# Fitting a nanobody to a DUF1801 protein

A leucine sits among glutamates on a helical face of the target, a DUF1801 domain-containing protein from Xanthocytophaga, making a greasy spot in acidic surroundings. Structures and binding outcomes here are computed, not measured, and reflect a prediction model's assessment of the interface.

Target: MTVLDYIYEQPKELQPILLTLRHLILDSSPQVQEHFDGVPFYTYHRLFCYLNITKTHVTLGMCQGRNLSNEQGILTGNGKQVKHIVVKSLQTIPTTGIREILQEALLVNELHEETKKRKKRQKHSQN

Starting nanobody: DVQLVESGGGLVQPGGSLRLSCAASESIPSSTWMAWYRQGPGEQRELVAVITGGDRLYYADSVKGRFTISRDNAKNMVYLLMSNLRPEDTAVYYCNRYRYGPWGQGTQVTVSS

A model of the two together, with the target as the first chain:
Amino acid sequence: MTVLDYIYEQPKELQPILLTLRHLILDSSPQVQEHFDGVPFYTYHRLFCYLNITKTHVTLGMCQGRNLSNEQGILTGNGKQVKHIVVKSLQTIPTTGIREILQEALLVNELHEETKKRKKRQKHSQN
Amino acid sequence: DVQLVESGGGLVQPGGSLRLSCAASESIPSSTWMAWYRQGPGEQRELVAVITGGDRLYYADSVKGRFTISRDNAKNMVYLLMSNLRPEDTAVYYCNRYRYGPWGQGTQVTVSS
């Protein structure tokens, strides 16, 4: 099952929201990879974000949790690993805020990856 | 078409300090995320520091506590203050908008024991 197949099986009122969020996610970087396992999820060096739904709204889950500043005020939840953006209609999508959060999340994932690469180089240099 | 020019590099002893400058040819919106990157000998370019549009600061773990990114929007400048320099900080340093493609010439920093 593709992510598009999944989206078109959802309630028709949620499909435009899912498609818009999917576009924003994929547009954030050409290195973001799309996957499907129960829900659409995305990677950039590691788990990046995912899309989920209820009967009435769409949730964009950001996997950087407490490392996101929430300067935009649209992240909810108290999780260490995941925070959410709740989207109830196409007209209320906070597009600018979502783009900023996606950019911060790319940065957080990139810095984690650079730390891993540098630790690996330091081990080789010591050996 | 904004040009970014890095300067302030040089030869320094371990434990020393340098201040890198990045001059923009014209005004950059204060909401623009600015970054410093570096590329050491035989290595891939890596992210060093970012200042966000809201002036939140992010650093690679390898430089955290030693380097400070800042900017002066009135002067169209971005800075990297480097303290307690180590030989592994030897690299060409590049300034750019975060995740923007084109690169300048950079400025060489050499930390020699």
């Amino acid at each position: 099952m593709t992510v598009l197949d999944y989206i078109y099986e959802q309630p028709k009122e949620l499909q435009p929201i899912l498609l818009t969020l999917r576009h924003l996610i994929l547009d954030s970087s050409p290195q973001v990879q799309e996957h499907f396992d129960g829900v659409p999820f995305y990677t950039y060096h590691r788990l990046f974000c995912y899309l989920n739904i209820t009967k009435t709204h769409v949730t964009l889950g950001m996997c950087q949790g407490r490392n996101l500043s929430n300067e935009q005020g649209i992240l909810t939840g108290n999780g260490k690993q995941v925070k959410h953006i709740v989207v109830k209609s196409l007209q209320t999508i906070p597009t600018t805020g979502i783009r900023e959060i996606l950019q911060e999340a790319l940065l957080v994932n990139e810095l984690h990856e650079e730390t891993k690469k540098r630790k690996k180089r330091q081990k080789h240099s010591q050996n | 078409d904004v040009q970014l020019v890095e300067s302030g590099g040089g030869l320094v002893q371990p434990g020393g300090s340098l201040r890198l400058s990045c001059a923009a040819s014209e005004s950059i919106p204060s909401s623009t995320w600015m970054a410093w990157y570096r590329q050491g000998p035989g290595e891939q370019r890596e992210l060093v520091a970012v200042i966000t549009g809201g002036d939140r600061l992010y650093y690679a773990d390898s430089v955290k506590g030693r380097f400070t990114i800042s900017r002066d929007n009135a002067k169209n400048m971005v800075y990297l203050l480097m303290s307690n320099l180590r030989p592994e900080d030897t690299a060409v340093y590049y300034c750019n908008r975060y995740r923007y493609g084109p690169w300048g010439q950079g400025t060489q920093v050499t930390v020699s024991s």

Numbering is sequential along each chain, not by an antibody scheme. Every substitution is in the binder, and each candidate is compared with the parent, the best design so far.

## W33H

Problem: In CDR1, can histidine stand in for tryptophan?

Solution: W33H sharply decreases predicted affinity. W33 rests against target Q103 and E104, whereas the candidate cannot be placed reliably. The smaller ring probably covers too little of the helix.

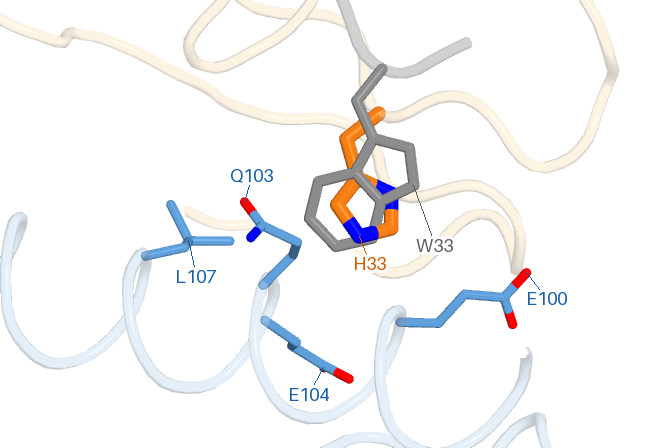
W33H, with the old side chain gray, the new one orange, and target E100, Q103, E104 and L107 blue. Here and below, any dashes link polar atoms that lie close in one sampled model; the text counts only contacts that most of the models share.

## Y98R

Problem: Does arginine suit this CDR3 position beside a target glutamate?

Solution: Y98R is strongly disfavored by the calculation. Y98 lies against target Q103 and L107, hydrogen-bonding to E110 and the L107 backbone. Arginine yields no dependable pose, suggesting that complementary charge cannot replace the ring's fit.

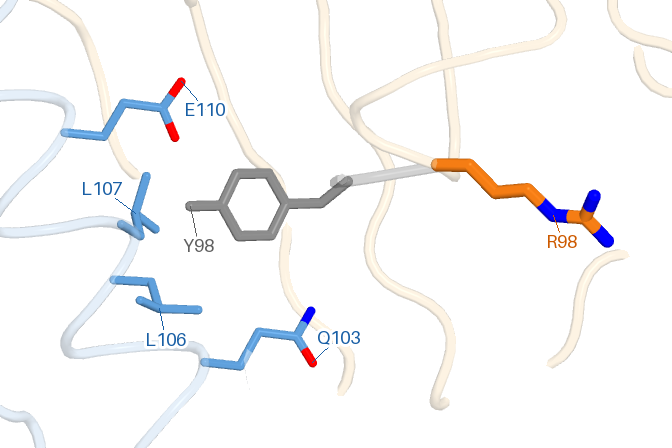
Y98R overlaid on the parent's pose, with target Q103, L106, L107 and E110.

## Y58K+Y98T

Problem: What follows from replacing tyrosines in CDR2 and CDR3 together?

Solution: With Y58K+Y98T, predicted binding is greatly reduced. Parent Y58 hydrogen-bonds to target E104 and, like Y98, leans on target L107. The candidate's placement is uncertain. Both rings around that leucine are gone, but the two effects cannot be separated.

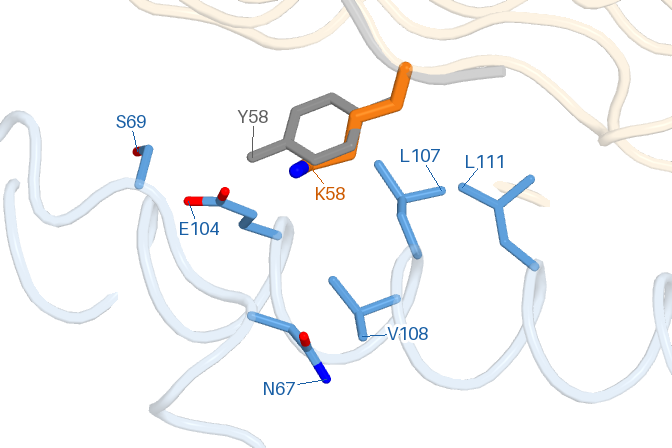
Y58K with target N67, S69, E104, L107, V108 and L111.

## Y58D

Problem: How does aspartate fare in place of the CDR2 tyrosine?

Solution: Y58D is expected to hurt badly. Tyrosine covers target E104, L107 and L111, and no convincing complex forms with aspartate. It likely sacrifices hydrophobic contact while repelling E104.

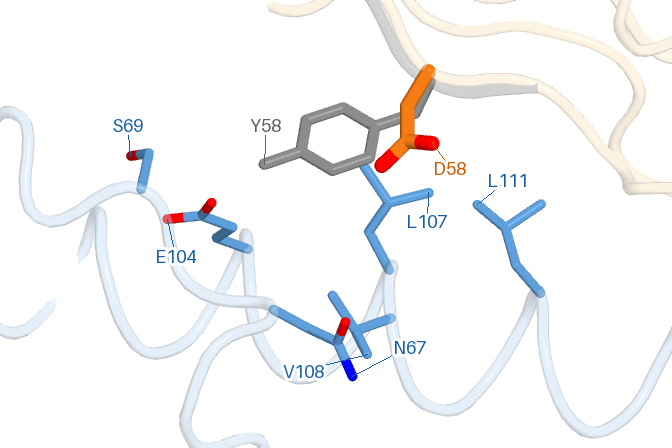
Y58D on the parent's pose, with target N67, S69, E104, L107, V108 and L111.

## G54S

Problem: What does adding a small hydroxyl side chain to CDR2 do?

Solution: G54S increases predicted affinity and is carried forward. Glycine only grazes target E71, while serine hydrogen-bonds to it. Giving that carboxylate a donor with little added bulk plausibly explains the gain.

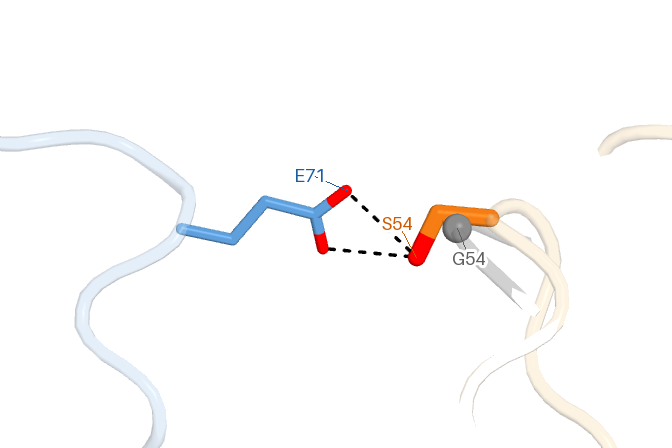
G54S beside target E71.

## G101E

Problem: Does it matter if a CDR3 glycine becomes glutamate?

Solution: G101E is predicted to impair binding. Neither residue touches the target consistently, so contacts do not explain the result.

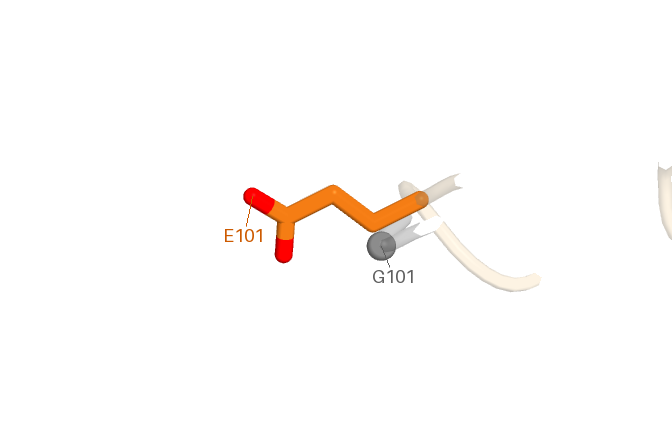
G101E, with no target residue near enough to draw.

## Y98K

Problem: Can lysine take over from the CDR3 tyrosine facing target E110?

Solution: Predicted affinity decreases steeply with Y98K. Tyrosine both bonds to E110 and covers target Q103 and L107, while lysine leaves the pose unresolved. As with arginine, a flexible cation seems a poor replacement for the ring.

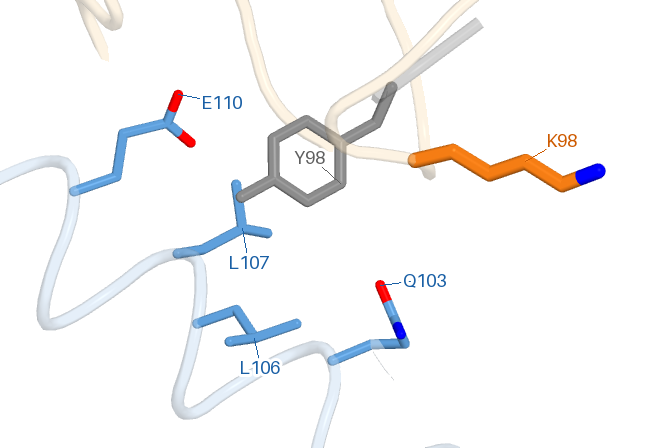
Y98K with target Q103, L106, L107 and E110.

## R56G+Y100K

Problem: What if CDR2 loses a positive charge and CDR3 gains one?

Solution: R56G+Y100K improves predicted binding and becomes the parent. R56 lies against target S69 and forms a salt bridge with E71, whereas glycine merely brushes both. Binder position 100 makes no lasting contact before or after.

Nearby, binder S54 switches from target E71 to E100, bonding through both backbone and side chain, and binder T52 settles against target E104. In the framework, L47 loses contact with target E110, and E46 is no longer close to the like-charged target E114. CDR2 may be seated better, though neither substitution can be credited alone.

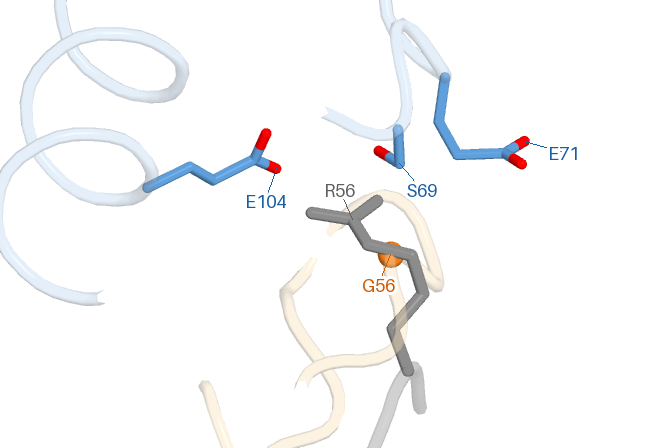
R56G with target S69, E71 and E104.

## Y58P

Problem: How does proline compare with tyrosine at this CDR2 position?

Solution: The calculation heavily disfavors Y58P. Y58 now hydrogen-bonds to target E104 and the S69 backbone, and covers E104, L107 and V108. Proline gives no trustworthy pose. It lacks tyrosine's reach and hydroxyl, and may also distort the backbone.

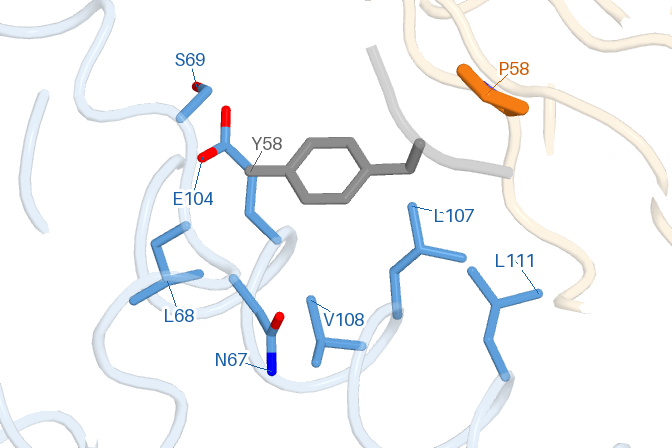
Y58P on the parent's pose, with target N67, L68, S69, E104, L107, V108 and L111.

## W33Q+V50L

Problem: What comes of pairing a CDR1 glutamine with a longer aliphatic residue in CDR2?

Solution: W33Q+V50L greatly reduces predicted binding. Parent W33 hydrogen-bonds to target E100 and spans E100, Q103 and E104, while V50 meets target L107. The candidate has no reliable placement. Losing the indole could suffice, as W33H suggests, so leucine's own effect is unknown.

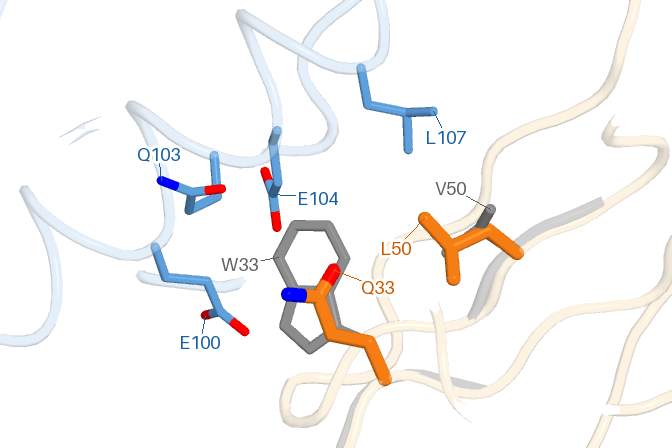
W33Q+V50L on the parent's pose, with target E100, Q103, E104 and L107.

## D55G

Problem: What happens when a CDR2 aspartate loses its side chain?

Solution: D55G is favored by the calculation and is kept. Both residues scarcely reach target E71, so no new contact accounts for this. Removing negative charge near an acidic surface, or loosening the loop, may be responsible.

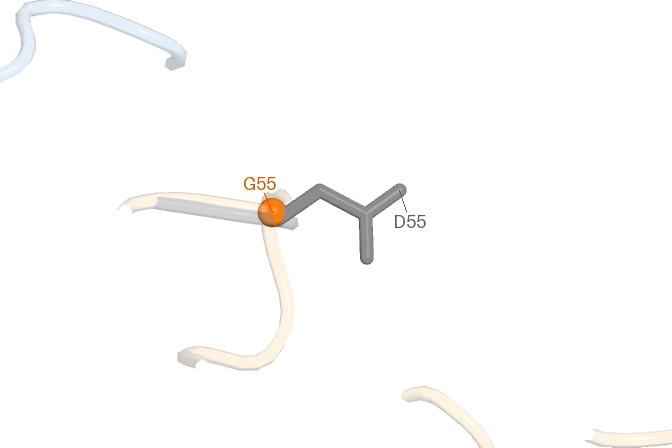
D55G, with no target residue within drawing range.

## Y59S+Y98R

Problem: How does the CDR3 arginine fare alongside a new CDR2 serine?

Solution: Y59S+Y98R is predicted to impair binding severely. Y59 only skims target L111, whereas Y98 engages target L107 and E110, and the candidate finds no clear pose. Y98R, already tried alone in an earlier parent, is the likelier cause.

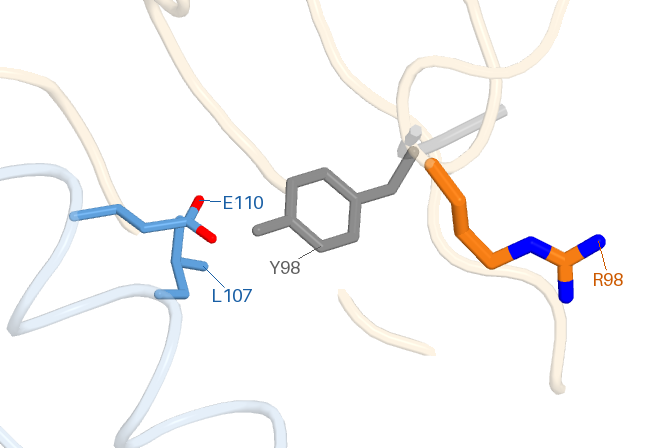
Y98R on the parent's pose, with target L107 and E110.

## G53F

Problem: What does phenylalanine do in place of a CDR2 glycine?

Solution: G53F decreases predicted affinity. The backbone hydrogen bond to target E100 survives, and the ring adds contact with that residue, so the contacts leave the loss unexplained. Perhaps the loop needs glycine's flexibility, or the ring screens the carboxylate from water.

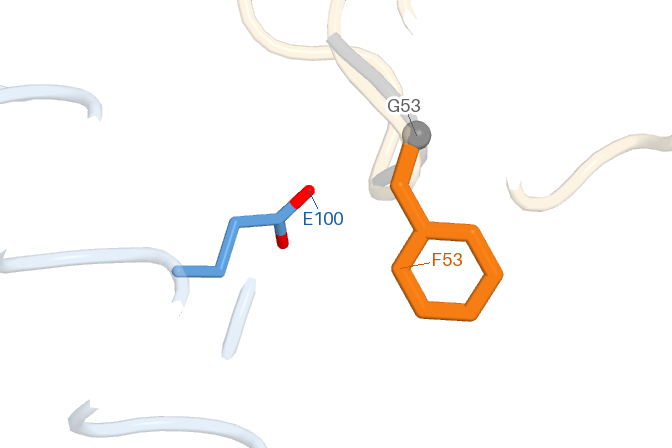
G53F beside target E100.

## R99N

Problem: Can a neutral amide replace an arginine in CDR3?

Solution: R99N is expected to hurt considerably. A salt bridge with target E110 gives way to a hydrogen bond with target S29. Binder W33 also loses hold of target E100, and binder T52 loses its bond to E104. New contacts, including a salt bridge from binder E43 to target R121, apparently cannot compensate. The arginine may help position the whole interface.

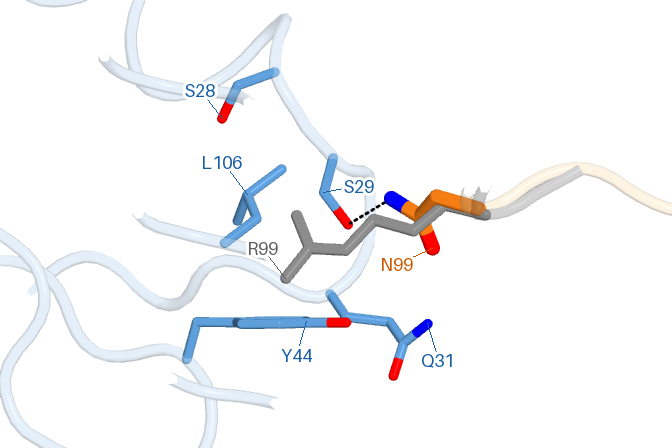
R99N, with the parent laid onto the new pose, and target S28, S29, Q31, Y44 and L106.

## Y98S

Problem: Can serine's hydroxyl do the work of tyrosine's in CDR3?

Solution: Predicted binding is much reduced by Y98S. Tyrosine lies across target L107 to reach E110, while serine produces no credible complex. Every replacement tried here is consistent with a need for the ring, both as a packing surface and as a spacer for the hydroxyl.

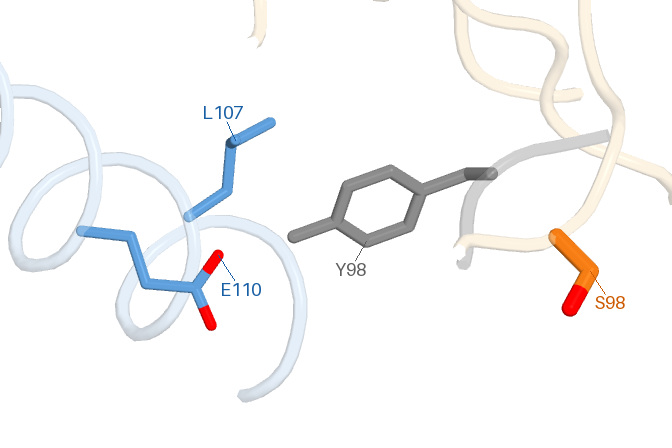
Y98S on the parent's pose, with target L107 and E110.

## Y58R

Problem: Does arginine suit the CDR2 position facing target E104?

Solution: Y58R causes a large decrease in predicted affinity. Arginine forms a salt bridge with E104 and still touches target L107, but loses V108 and bonds to the backbone of N67 instead of S69. Binder W33 and T52 lose their hydrogen bonds to target E100 and E104, respectively. A new salt bridge appears to be worth less than the arrangement tyrosine supports.

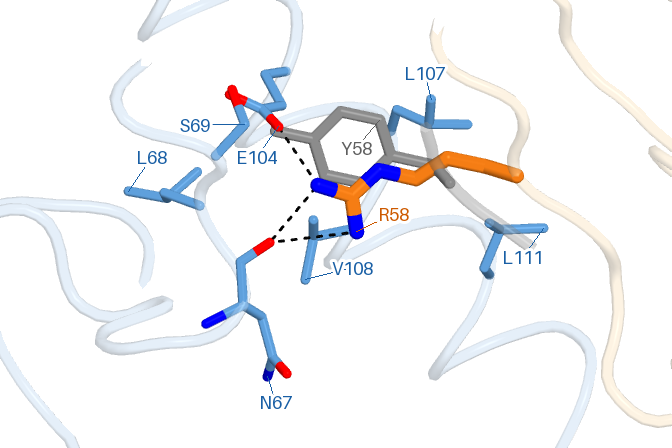
Y58R with target N67, L68, S69, E104, L107, V108 and L111.

## S54Y

Problem: What if the CDR2 serine's hydroxyl moves onto an aromatic ring?

Solution: S54Y is strongly disfavored by the calculation. Tyrosine rests against target E71, Q72 and E100 but gives up serine's hydrogen bonds to E100. Binder W33 and T52 lose their hydrogen bonds too, suggesting that bulk here displaces a close-fitting polar network.

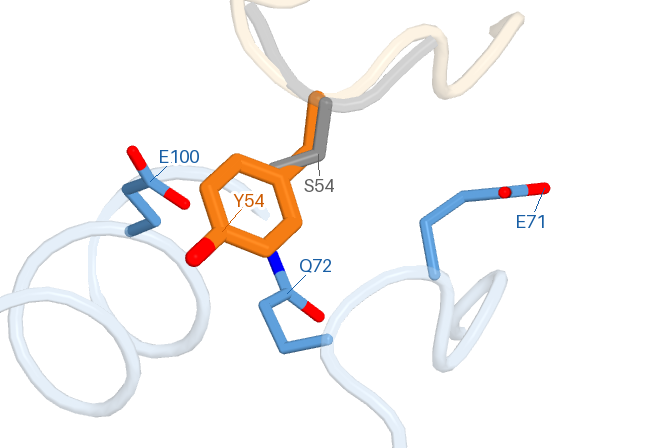
S54Y with target E71, Q72 and E100.

## T52I

Problem: Can isoleucine, which is also branched, replace threonine in CDR2?

Solution: With T52I, predicted affinity decreases dramatically. Threonine nestles against target E104 and hydrogen-bonds to it, while the candidate cannot be positioned with confidence. A larger, nonpolar group probably leaves that carboxylate crowded and short of a donor.

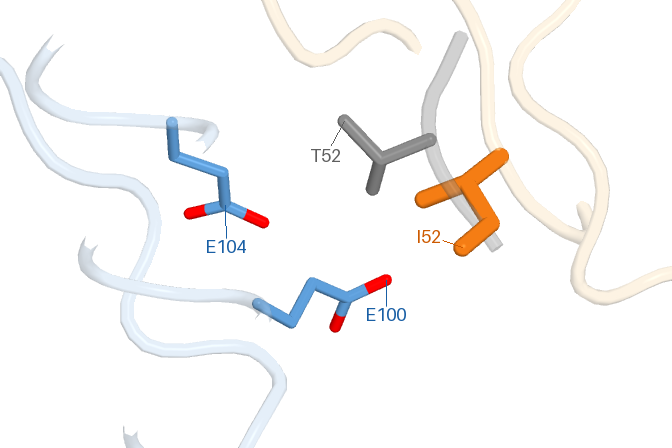
T52I on the parent's pose, with target E100 and E104.

## G54S+D55G+R56G+Y100K

The best design carries these four substitutions. Its predicted binding is greatly improved over the start, and its interface is modelled with confidence.

Final nanobody: DVQLVESGGGLVQPGGSLRLSCAASESIPSSTWMAWYRQGPGEQRELVAVITGSGGLYYADSVKGRFTISRDNAKNMVYLLMSNLRPEDTAVYYCNRYRKGPWGQGTQVTVSS

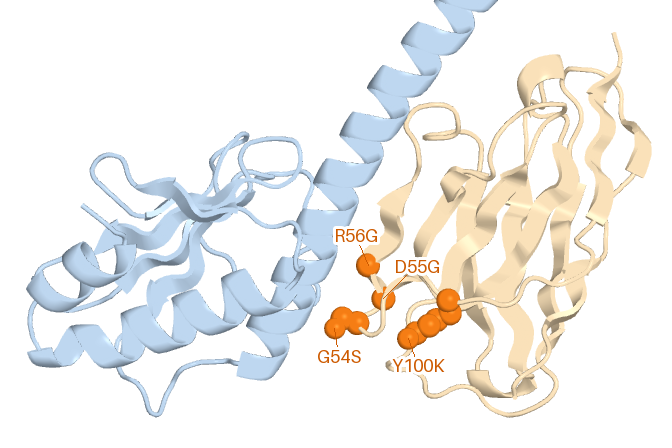
The final complex, with the target pale blue, the binder pale orange and side chains that differ from the start as orange spheres.

## What this target wants

The predictions favor aromatic side chains that both cover the helix and donate hydrogen bonds to its glutamates: binder W33 to target E100, Y58 to E104, and Y98 to E110. The two tyrosines and binder V50 surround target L107, while binder R99 pairs with E110. Farther along, framework L47, D61 and E46 meet target L111, T115 and R118, respectively, though no substitution tests them.

In CDR2, the calculation prefers small residues: hydroxyls at T52 and S54 for target E104 and E100, and glycine at 53, 55 and 56, the last tested only together with Y100K.

The predictions argue against exchanging the three aromatics for charged or smaller residues, removing the charge at binder position 99, adding bulk at 52 to 54, or placing acids at 55 or 101. In these models, an extra contact or salt bridge does not pay when the hydrogen bonds to the target's glutamates are lost with it.